Nanobody substitutions against a Rhodococcus diguanylate cyclase domain-containing protein

The target was a diguanylate cyclase domain-containing protein from Rhodococcus.

Target sequence: MSSRPGVGDALVFLIVCPDTASVEEAITLATRITELQIGADSAGHELRFTASVGVAVAGPEETRETLIRRADAAMYHAKATGRGYAVAP

Starting nanobody, numbered sequentially along the chain: EVQLLESGGGLVQAGDSLRLSCAASGRTYSIVSAGWFRQAPGKEREFVAAIRLFGGNTYYADSVKGRFTISRDNAKNTVYLQMNSLKPEDTAIYYCAASNFYSGTQIYAEDFYNYWGQGTQVTVSS

This is the structural model for those sequences.
């Protein structure tokens, strides 16, 4: 399981799981990440961050590159729709 | 793909109870939110209840709070809606919905959900 900050002014995270056994922990982490940004406010400048998380679970013999790309796509979809986190289908 | 199948609908009397089931199949590990919506004849489909499948938080429309309970059995990939103290205004087609997204604020909206069942009819006679 891994995560990293995003780029620019928004916080983005990718969580990749080697198999379905780690999905619940990844979802728990994604939930905590998205909830920790609630209530942040900065007068005089827009610091209304959202943290967006993409979660992907490796398929059989999936390469690290394709797994990360799927997590990234899920993260960008969550970010574009304001939906906290998403699990890649 | 994920597919959802509702069951448990039917005709009951006012005051009765009914339990709806929604069975999920396919890539169910990607589903993190589930809910129930309903549509009465001539009305827009409306939110009824939702649950986070991991963590277990539940959400209800004001019109059903205290009467309806959403729950899950992750081992069976099934979500339930226990409906008690049914009223004629609860008559509707009930739809199961599921999402690969999490949001505490968007969980009430239809467009939050990616997967939908075909619906099951609940009719409550007075």
């Amino acid at each position: 399981m891994s995560s990293r900050p995003g780029v620019g002014d928004a916080l983005v995270f990718l969580i990749v799981c080697p198999d379905t056994a780690s999905v619940e922990e990844a979802i728990t982490l994604a939930t905590r990440i998205t909830e920790l940004q609630i209530g942040a406010d900065s007068a005089g400048h827009e610091l209304r961050f959202t943290a967006s998380v993409g979660v992907a679970v490796a398929g059989p013999e999936e390469t690290r590159e394709t797994l990360i790309r799927r997590a990234d796509a899920a993260m960008y979809h969550a970010k574009a729709t304001g939906r906290g986190y998403a699990v890649a289908p | 793909e994920v597919q959802l199948l509702e069951s448990g609908g039917g005709l009951v009397q006012a005051g009765d109870s009914l339990r709806l089931s929604c069975a999920a199949s396919g890539r169910t590990y990607s589903i993190v939110s589930a809910g129930w919506f309903r549509q009465a004849p001539g009305k827009e489909r409306e939110f009824v209840a939702a649950i986070r499948l991991f963590g277990g938080n539940t959400y209800y429309a004001d019109s059903v709070k205290g009467r309806f309970t959403i729950s899950r059995d992750n081992a069976k990939n099934t979500v339930y809606l226990q409906m008690n103290s049914l009223k004629p205004e609860d008559t509707a087609i009930y739809y199961c919905a599921a999402s690969n997204f999490y949001s505490g604020t968007q969980i009430y909206a239809e467009d939050f959900y990616n997967y939908w069942g075909q619906g099951t009819q609940v009719t409550v006679s007075s």

All structures, and all gains, losses and ties in binding, were computed rather than measured.

Trial 1 combined p.Phe54Asn, p.Phe101Tyr and p.Tyr102Leu in the binder. Against the parent (the best design so far, here the starting nanobody), the variant lost on predicted affinity. In the parent, Phe54 in CDR2 lay against target Glu24 and Ile27. In CDR3, Phe101 met target His77, Ala78, Arg83 and Ala86, while Tyr102 touched target Thr31 and Tyr85 and hydrogen-bonded to Glu35. The variant could not be placed reliably, and no single substitution could be blamed.

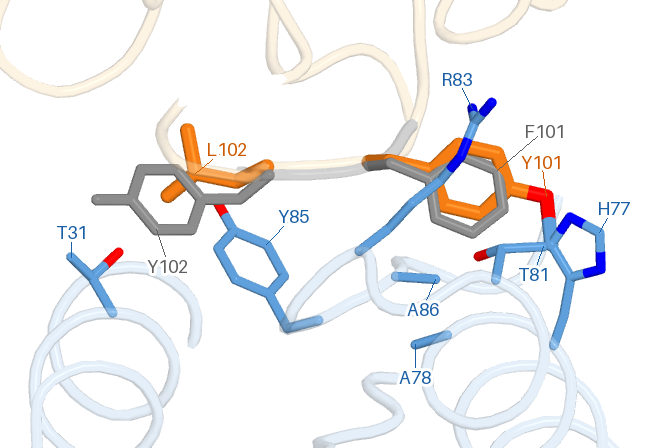
Binder p.Phe101Tyr and p.Tyr102Leu near target His77, Arg83 and Tyr85, with old side chains gray, new ones orange and target residues blue. Each close-up shows one of several predicted models, with close polar atoms joined by dashes; the text follows the consensus of the predictions, so the two can differ.

Trial 2 made p.Phe101Ala, p.Phe112Met and p.Tyr115Arg in CDR3. The variant was predicted to bind about as tightly as the parent, which was retained. Ala101 kept target Arg83 and Ala86 but no longer reached His77 or Ala78. Met112 preserved the packing against target Arg83 and added a backbone hydrogen bond, while position 115 still only grazed target Pro89. Binder Tyr102 lost target Thr31 and Glu35 but gained a backbone bond to Gly84, so gains may have offset losses.

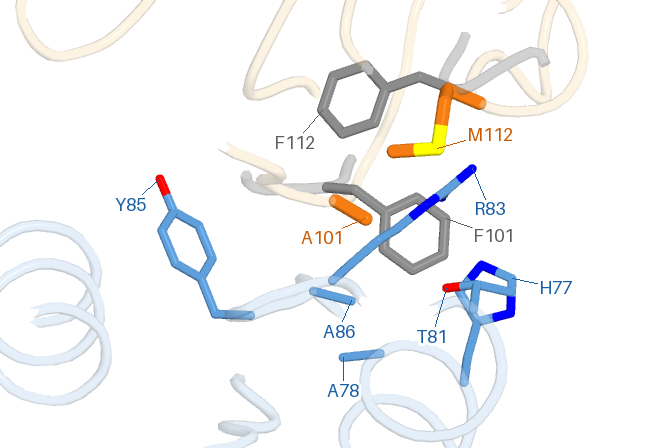
Binder p.Phe101Ala and p.Phe112Met near target His77, Ala78 and Arg83.

For trial 3, p.Ser103Arg in CDR3, the computed binding verdict was unfavorable. Ser103 had brushed target Gly82 and Arg83. A long cation beside that arginine might be crowded or repelled, but there was no dependable structure to confirm this.

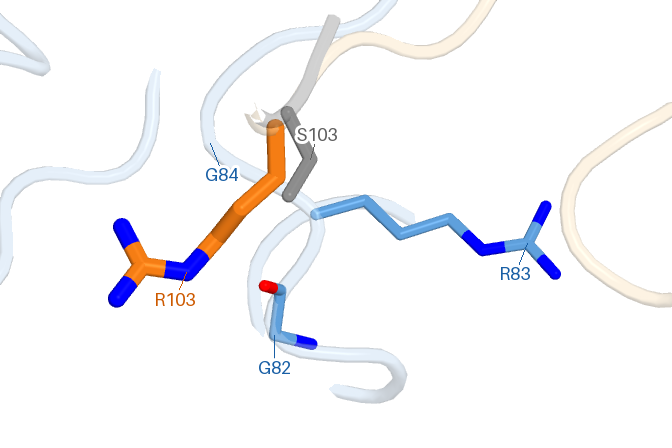
Binder p.Ser103Arg near target Gly82, Arg83 and Gly84.

In trial 4, p.Val32Ser in CDR1 lost to the parent on predicted affinity. Val32 had rested against target Ile27 and Tyr85. The variant's placement was uncertain, but a small polar serine probably covered this hydrophobic patch poorly.

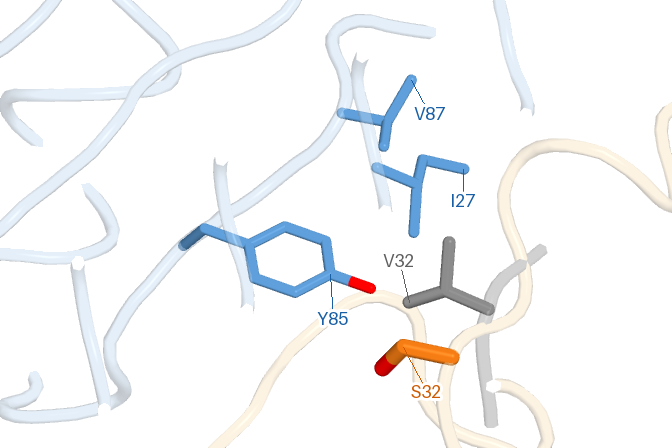
Binder p.Val32Ser near target Ile27, Tyr85 and Val87.

In trial 5, p.Ser30Asp in CDR1 gave a complex predicted to be less tight than the parent's. Ser30 had touched target Val87. No reliable arrangement emerged, though the cost of stripping water from a carboxylate beside valine could explain the loss.

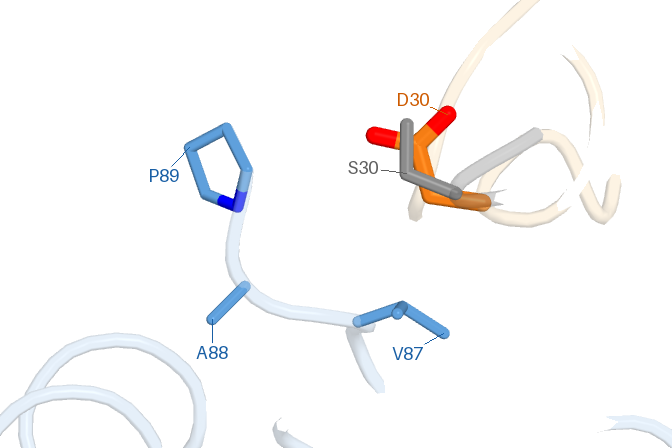
Binder p.Ser30Asp near target Val87, Ala88 and Pro89.

For trial 6, p.Ser30Ile, the predicted effect on binding was strongly favorable, and the variant became the parent. Ile30 kept the contact with target Val87 and extended to Pro89, so its larger, branched hydrocarbon probably buried more of these nonpolar residues. Binder Arg27 also settled against target Pro89, and binder Tyr102 added a backbone hydrogen bond with target Gly84.

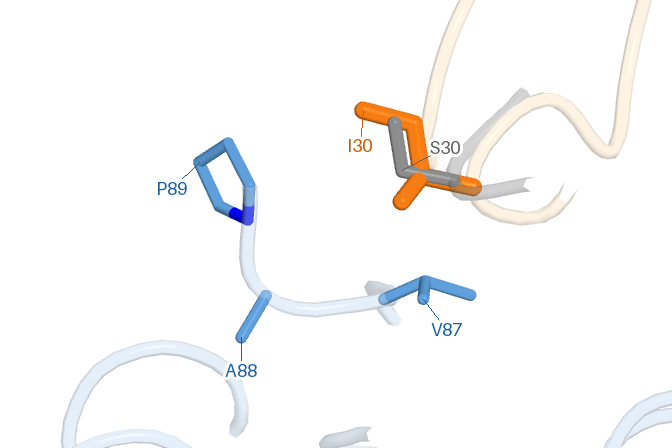
Binder p.Ser30Ile near target Val87, Ala88 and Pro89.

In trial 7, p.Arg52Asn in CDR2 fell behind the parent on modelled affinity. It traded a salt bridge with target Glu35 for a hydrogen bond to target Tyr85, and binder Tyr102 lost its contacts with target Thr31 and Glu35. The short neutral amide apparently could not replace an arginine that paired with the acid and perhaps steadied the tyrosine.

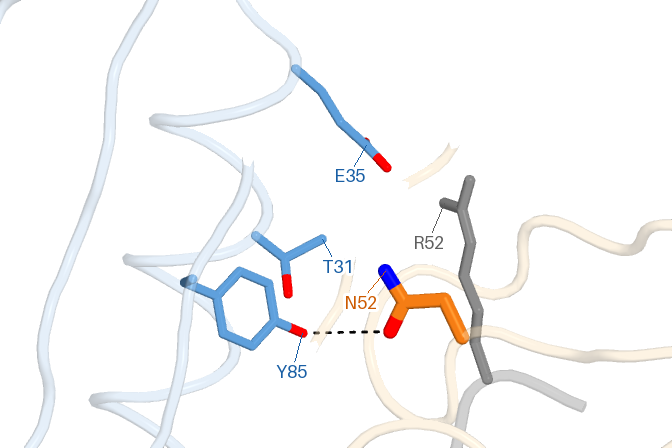
Binder p.Arg52Asn near target Thr31, Glu35 and Tyr85.

In trial 8, the p.Ile30Lys variant was predicted to bind far less tightly than the parent. It gave up the isoleucine that covered target Val87 and Pro89, and could not be positioned with confidence. Both charges had now fared poorly here, suggesting a preference for nonpolar bulk.

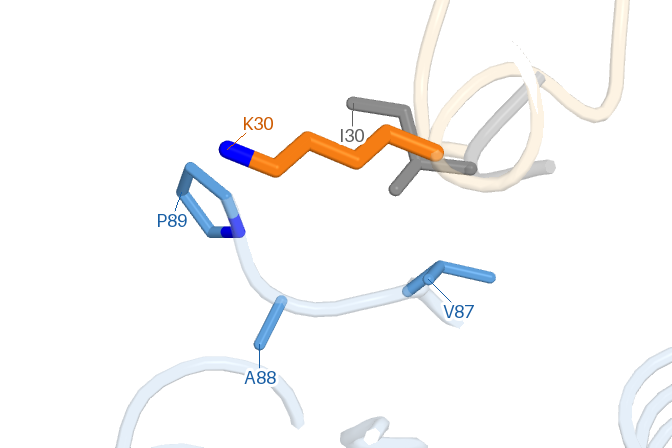
Binder p.Ile30Lys near target Val87, Ala88 and Pro89.

For trial 9, p.Gly104Arg in CDR3, the computed binding verdict was favorable, and the substitution was carried forward. Glycine had made no lasting contact, whereas arginine hydrogen-bonded to the backbone of target Thr34 and Glu35. Its reach and its ability to donate bonds to carbonyl oxygens plausibly suited this helical stretch.

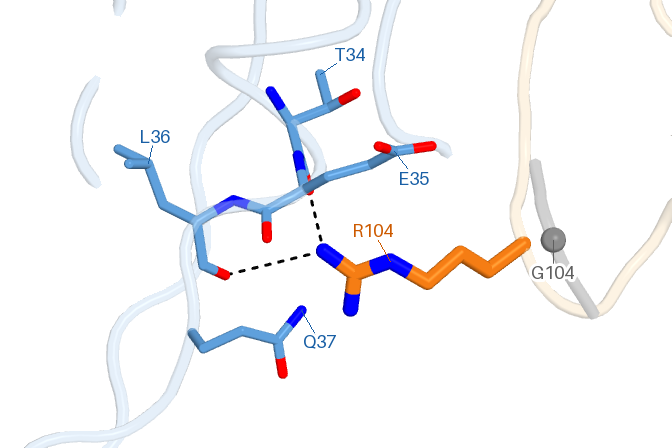
Binder p.Gly104Arg near target Thr34, Glu35, Leu36 and Gln37.

Trial 10 combined p.Tyr102Leu, p.Ser103Met and p.Phe112Asn, and lost heavily on predicted affinity. Leu102 kept its packing and backbone bond with target Tyr85 but lost Thr31, Gly84 and, having no hydroxyl, Glu35. Ser103 and Phe112 had both leaned on target Arg83; Met103 made no stable contact and Asn112 scarcely reached it. Binder Arg104 and Gln106 each lost a hydrogen bond too, and the damage could not be assigned to one substitution.

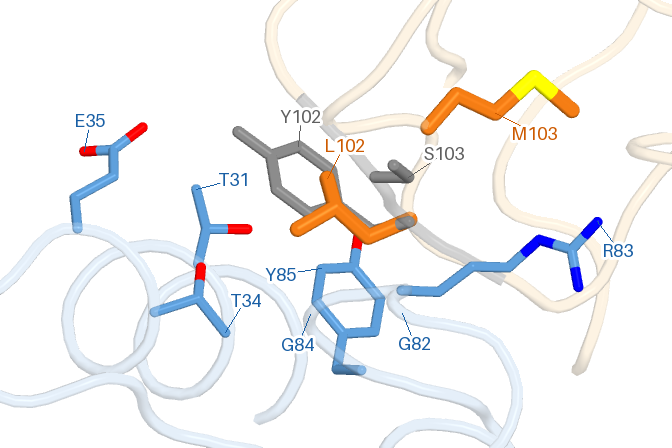
Binder p.Tyr102Leu and p.Ser103Met near target Thr31, Glu35, Arg83 and Tyr85.

Trial 11 made p.Tyr29Phe, p.Val32Leu and p.Ala34Met in CDR1. The complex was predicted to be tighter than the parent's, and all three were carried forward. Phe29 kept target Thr20 and Val57 but lost Val23, Leu32 added target Val87 to Ile27 and Tyr85, and position 34 made no persistent contact either way. Binder Asp111 gained a salt bridge with target Arg83, while binder Arg27 let go of target Pro89. Fuller hydrophobic coverage by leucine may have helped, but it was not tested alone.

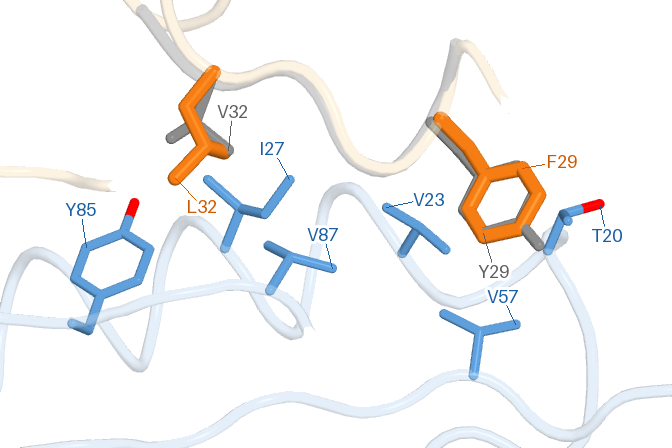
Binder p.Tyr29Phe and p.Val32Leu near target Thr20, Ile27, Val57, Tyr85 and Val87.

For trial 12, p.Phe112Ser, the predicted effect on binding was unfavorable. The ring had lain against target Arg83, which serine hardly reached. Binder Gln106 also lost its packing there and its bonds to the backbone of target Thr81 and Gly82, suggesting that bulk at 112 supported neighboring contacts.

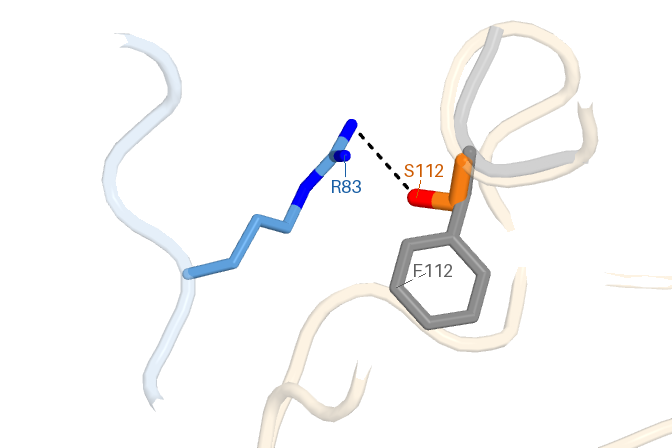
Binder p.Phe112Ser near target Arg83.

Trial 13 combined p.Phe54Ser, p.Gln106Tyr and p.Phe112Tyr, and trailed the parent widely on modelled affinity. Ser54 lost the packing against target Glu24 and Ile27. Gln106 had hydrogen-bonded to target Thr81, Gly82 and Arg83, whereas Tyr106 only skimmed the last two. Tyr112 still rested on target Arg83, making the other two substitutions the likelier causes, though neither was isolated.

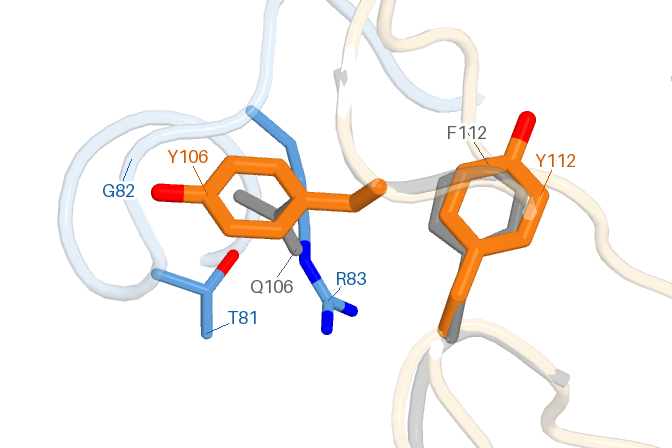
Binder p.Gln106Tyr and p.Phe112Tyr near target Thr81, Gly82 and Arg83.

In trial 14, the variant with p.Phe29Ser, p.Gln106Gly and p.Asn114Gln was predicted to bind much less tightly than the parent. It removed the ring lying on target Thr20 and Val57 and the amide bonding to the target's Thr81 to Arg83 segment; binder Asn114 had made no regular contact. Either removal could have mattered, but no trustworthy complex was obtained.

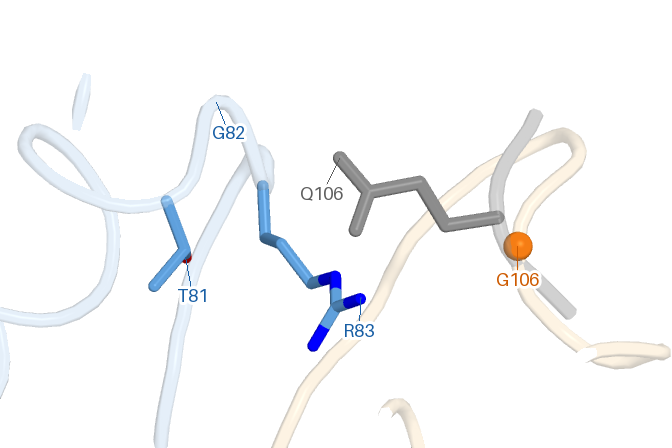
Binder p.Gln106Gly near target Thr81, Gly82 and Arg83.

For trial 15, with p.Ile30Asn, p.Asn100His and p.Tyr115His, the computed binding verdict was strongly unfavorable. Ile30 had covered target Val87 and Pro89, Asn100 had made two hydrogen bonds to the backbone of target Val87, and Tyr115 had just grazed target Pro89. The new contacts were unresolved. A penalty for polarity at 30 would fit earlier trials, though the histidines may have contributed.

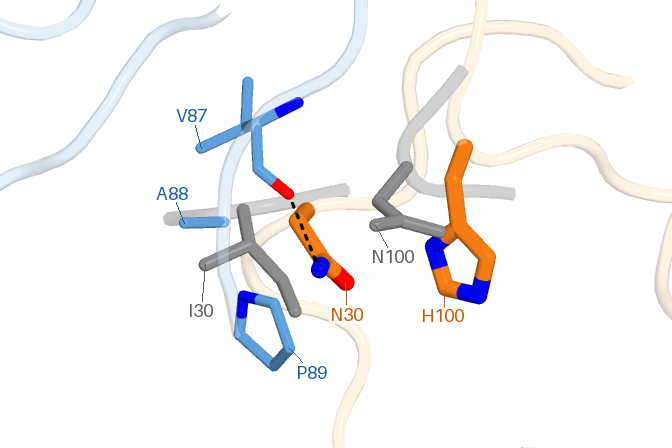
Binder p.Asn100His and p.Ile30Asn near target Val87, Ala88 and Pro89.

In trial 16, p.Arg104Lys roughly tied with the parent on predicted affinity and was not kept. In this parent Arg104 only brushed target Glu35, without its earlier hydrogen bonds, and lysine did the same. Either long cation seemed acceptable.

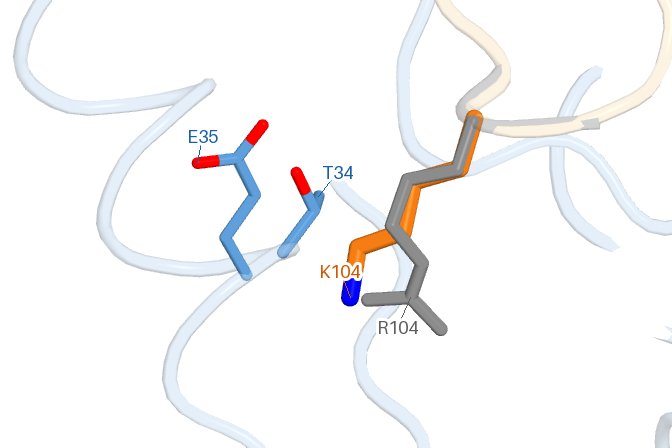
Binder p.Arg104Lys near target Thr34 and Glu35.

The best design carried p.Tyr29Phe, p.Ser30Ile, p.Val32Leu, p.Ala34Met and p.Gly104Arg, and was predicted to bind far better than the starting nanobody.

Final sequence: EVQLLESGGGLVQAGDSLRLSCAASGRTFIILSMGWFRQAPGKEREFVAAIRLFGGNTYYADSVKGRFTISRDNAKNTVYLQMNSLKPEDTAIYYCAASNFYSRTQIYAEDFYNYWGQGTQVTVSS

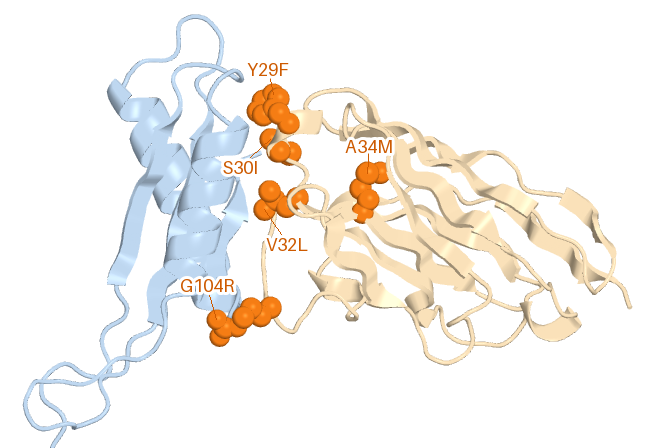
The whole final complex, with the target pale blue, the binder pale orange and side chains that differ from the start as orange spheres.

Overall, the predictions favored a hydrophobic CDR1. The clearest case was isoleucine at 30 against target Val87 and Pro89, accompanied by an aliphatic residue at 32 against target Ile27 and Tyr85 and an aromatic at 29 against target Thr20 and Val57. They also favored arginine at 52 and a long cation at 104, near target Glu35. The best design paired binder Asn100 and Tyr102 with the target's Gly84 to Val87 strand, kept binder Phe54 on target Glu24 and Ile27, and surrounded target Arg83 with an amide at 106, an acid at 111 and bulk at 112. Binder Phe101 made broad contact but was replaceable in one combination. The predictions disfavored either charge at 30, serine at 32 or 112, asparagine at 52 and arginine at 103, as well as the combinations that removed binder Phe54, Asn100, Tyr102 or Gln106.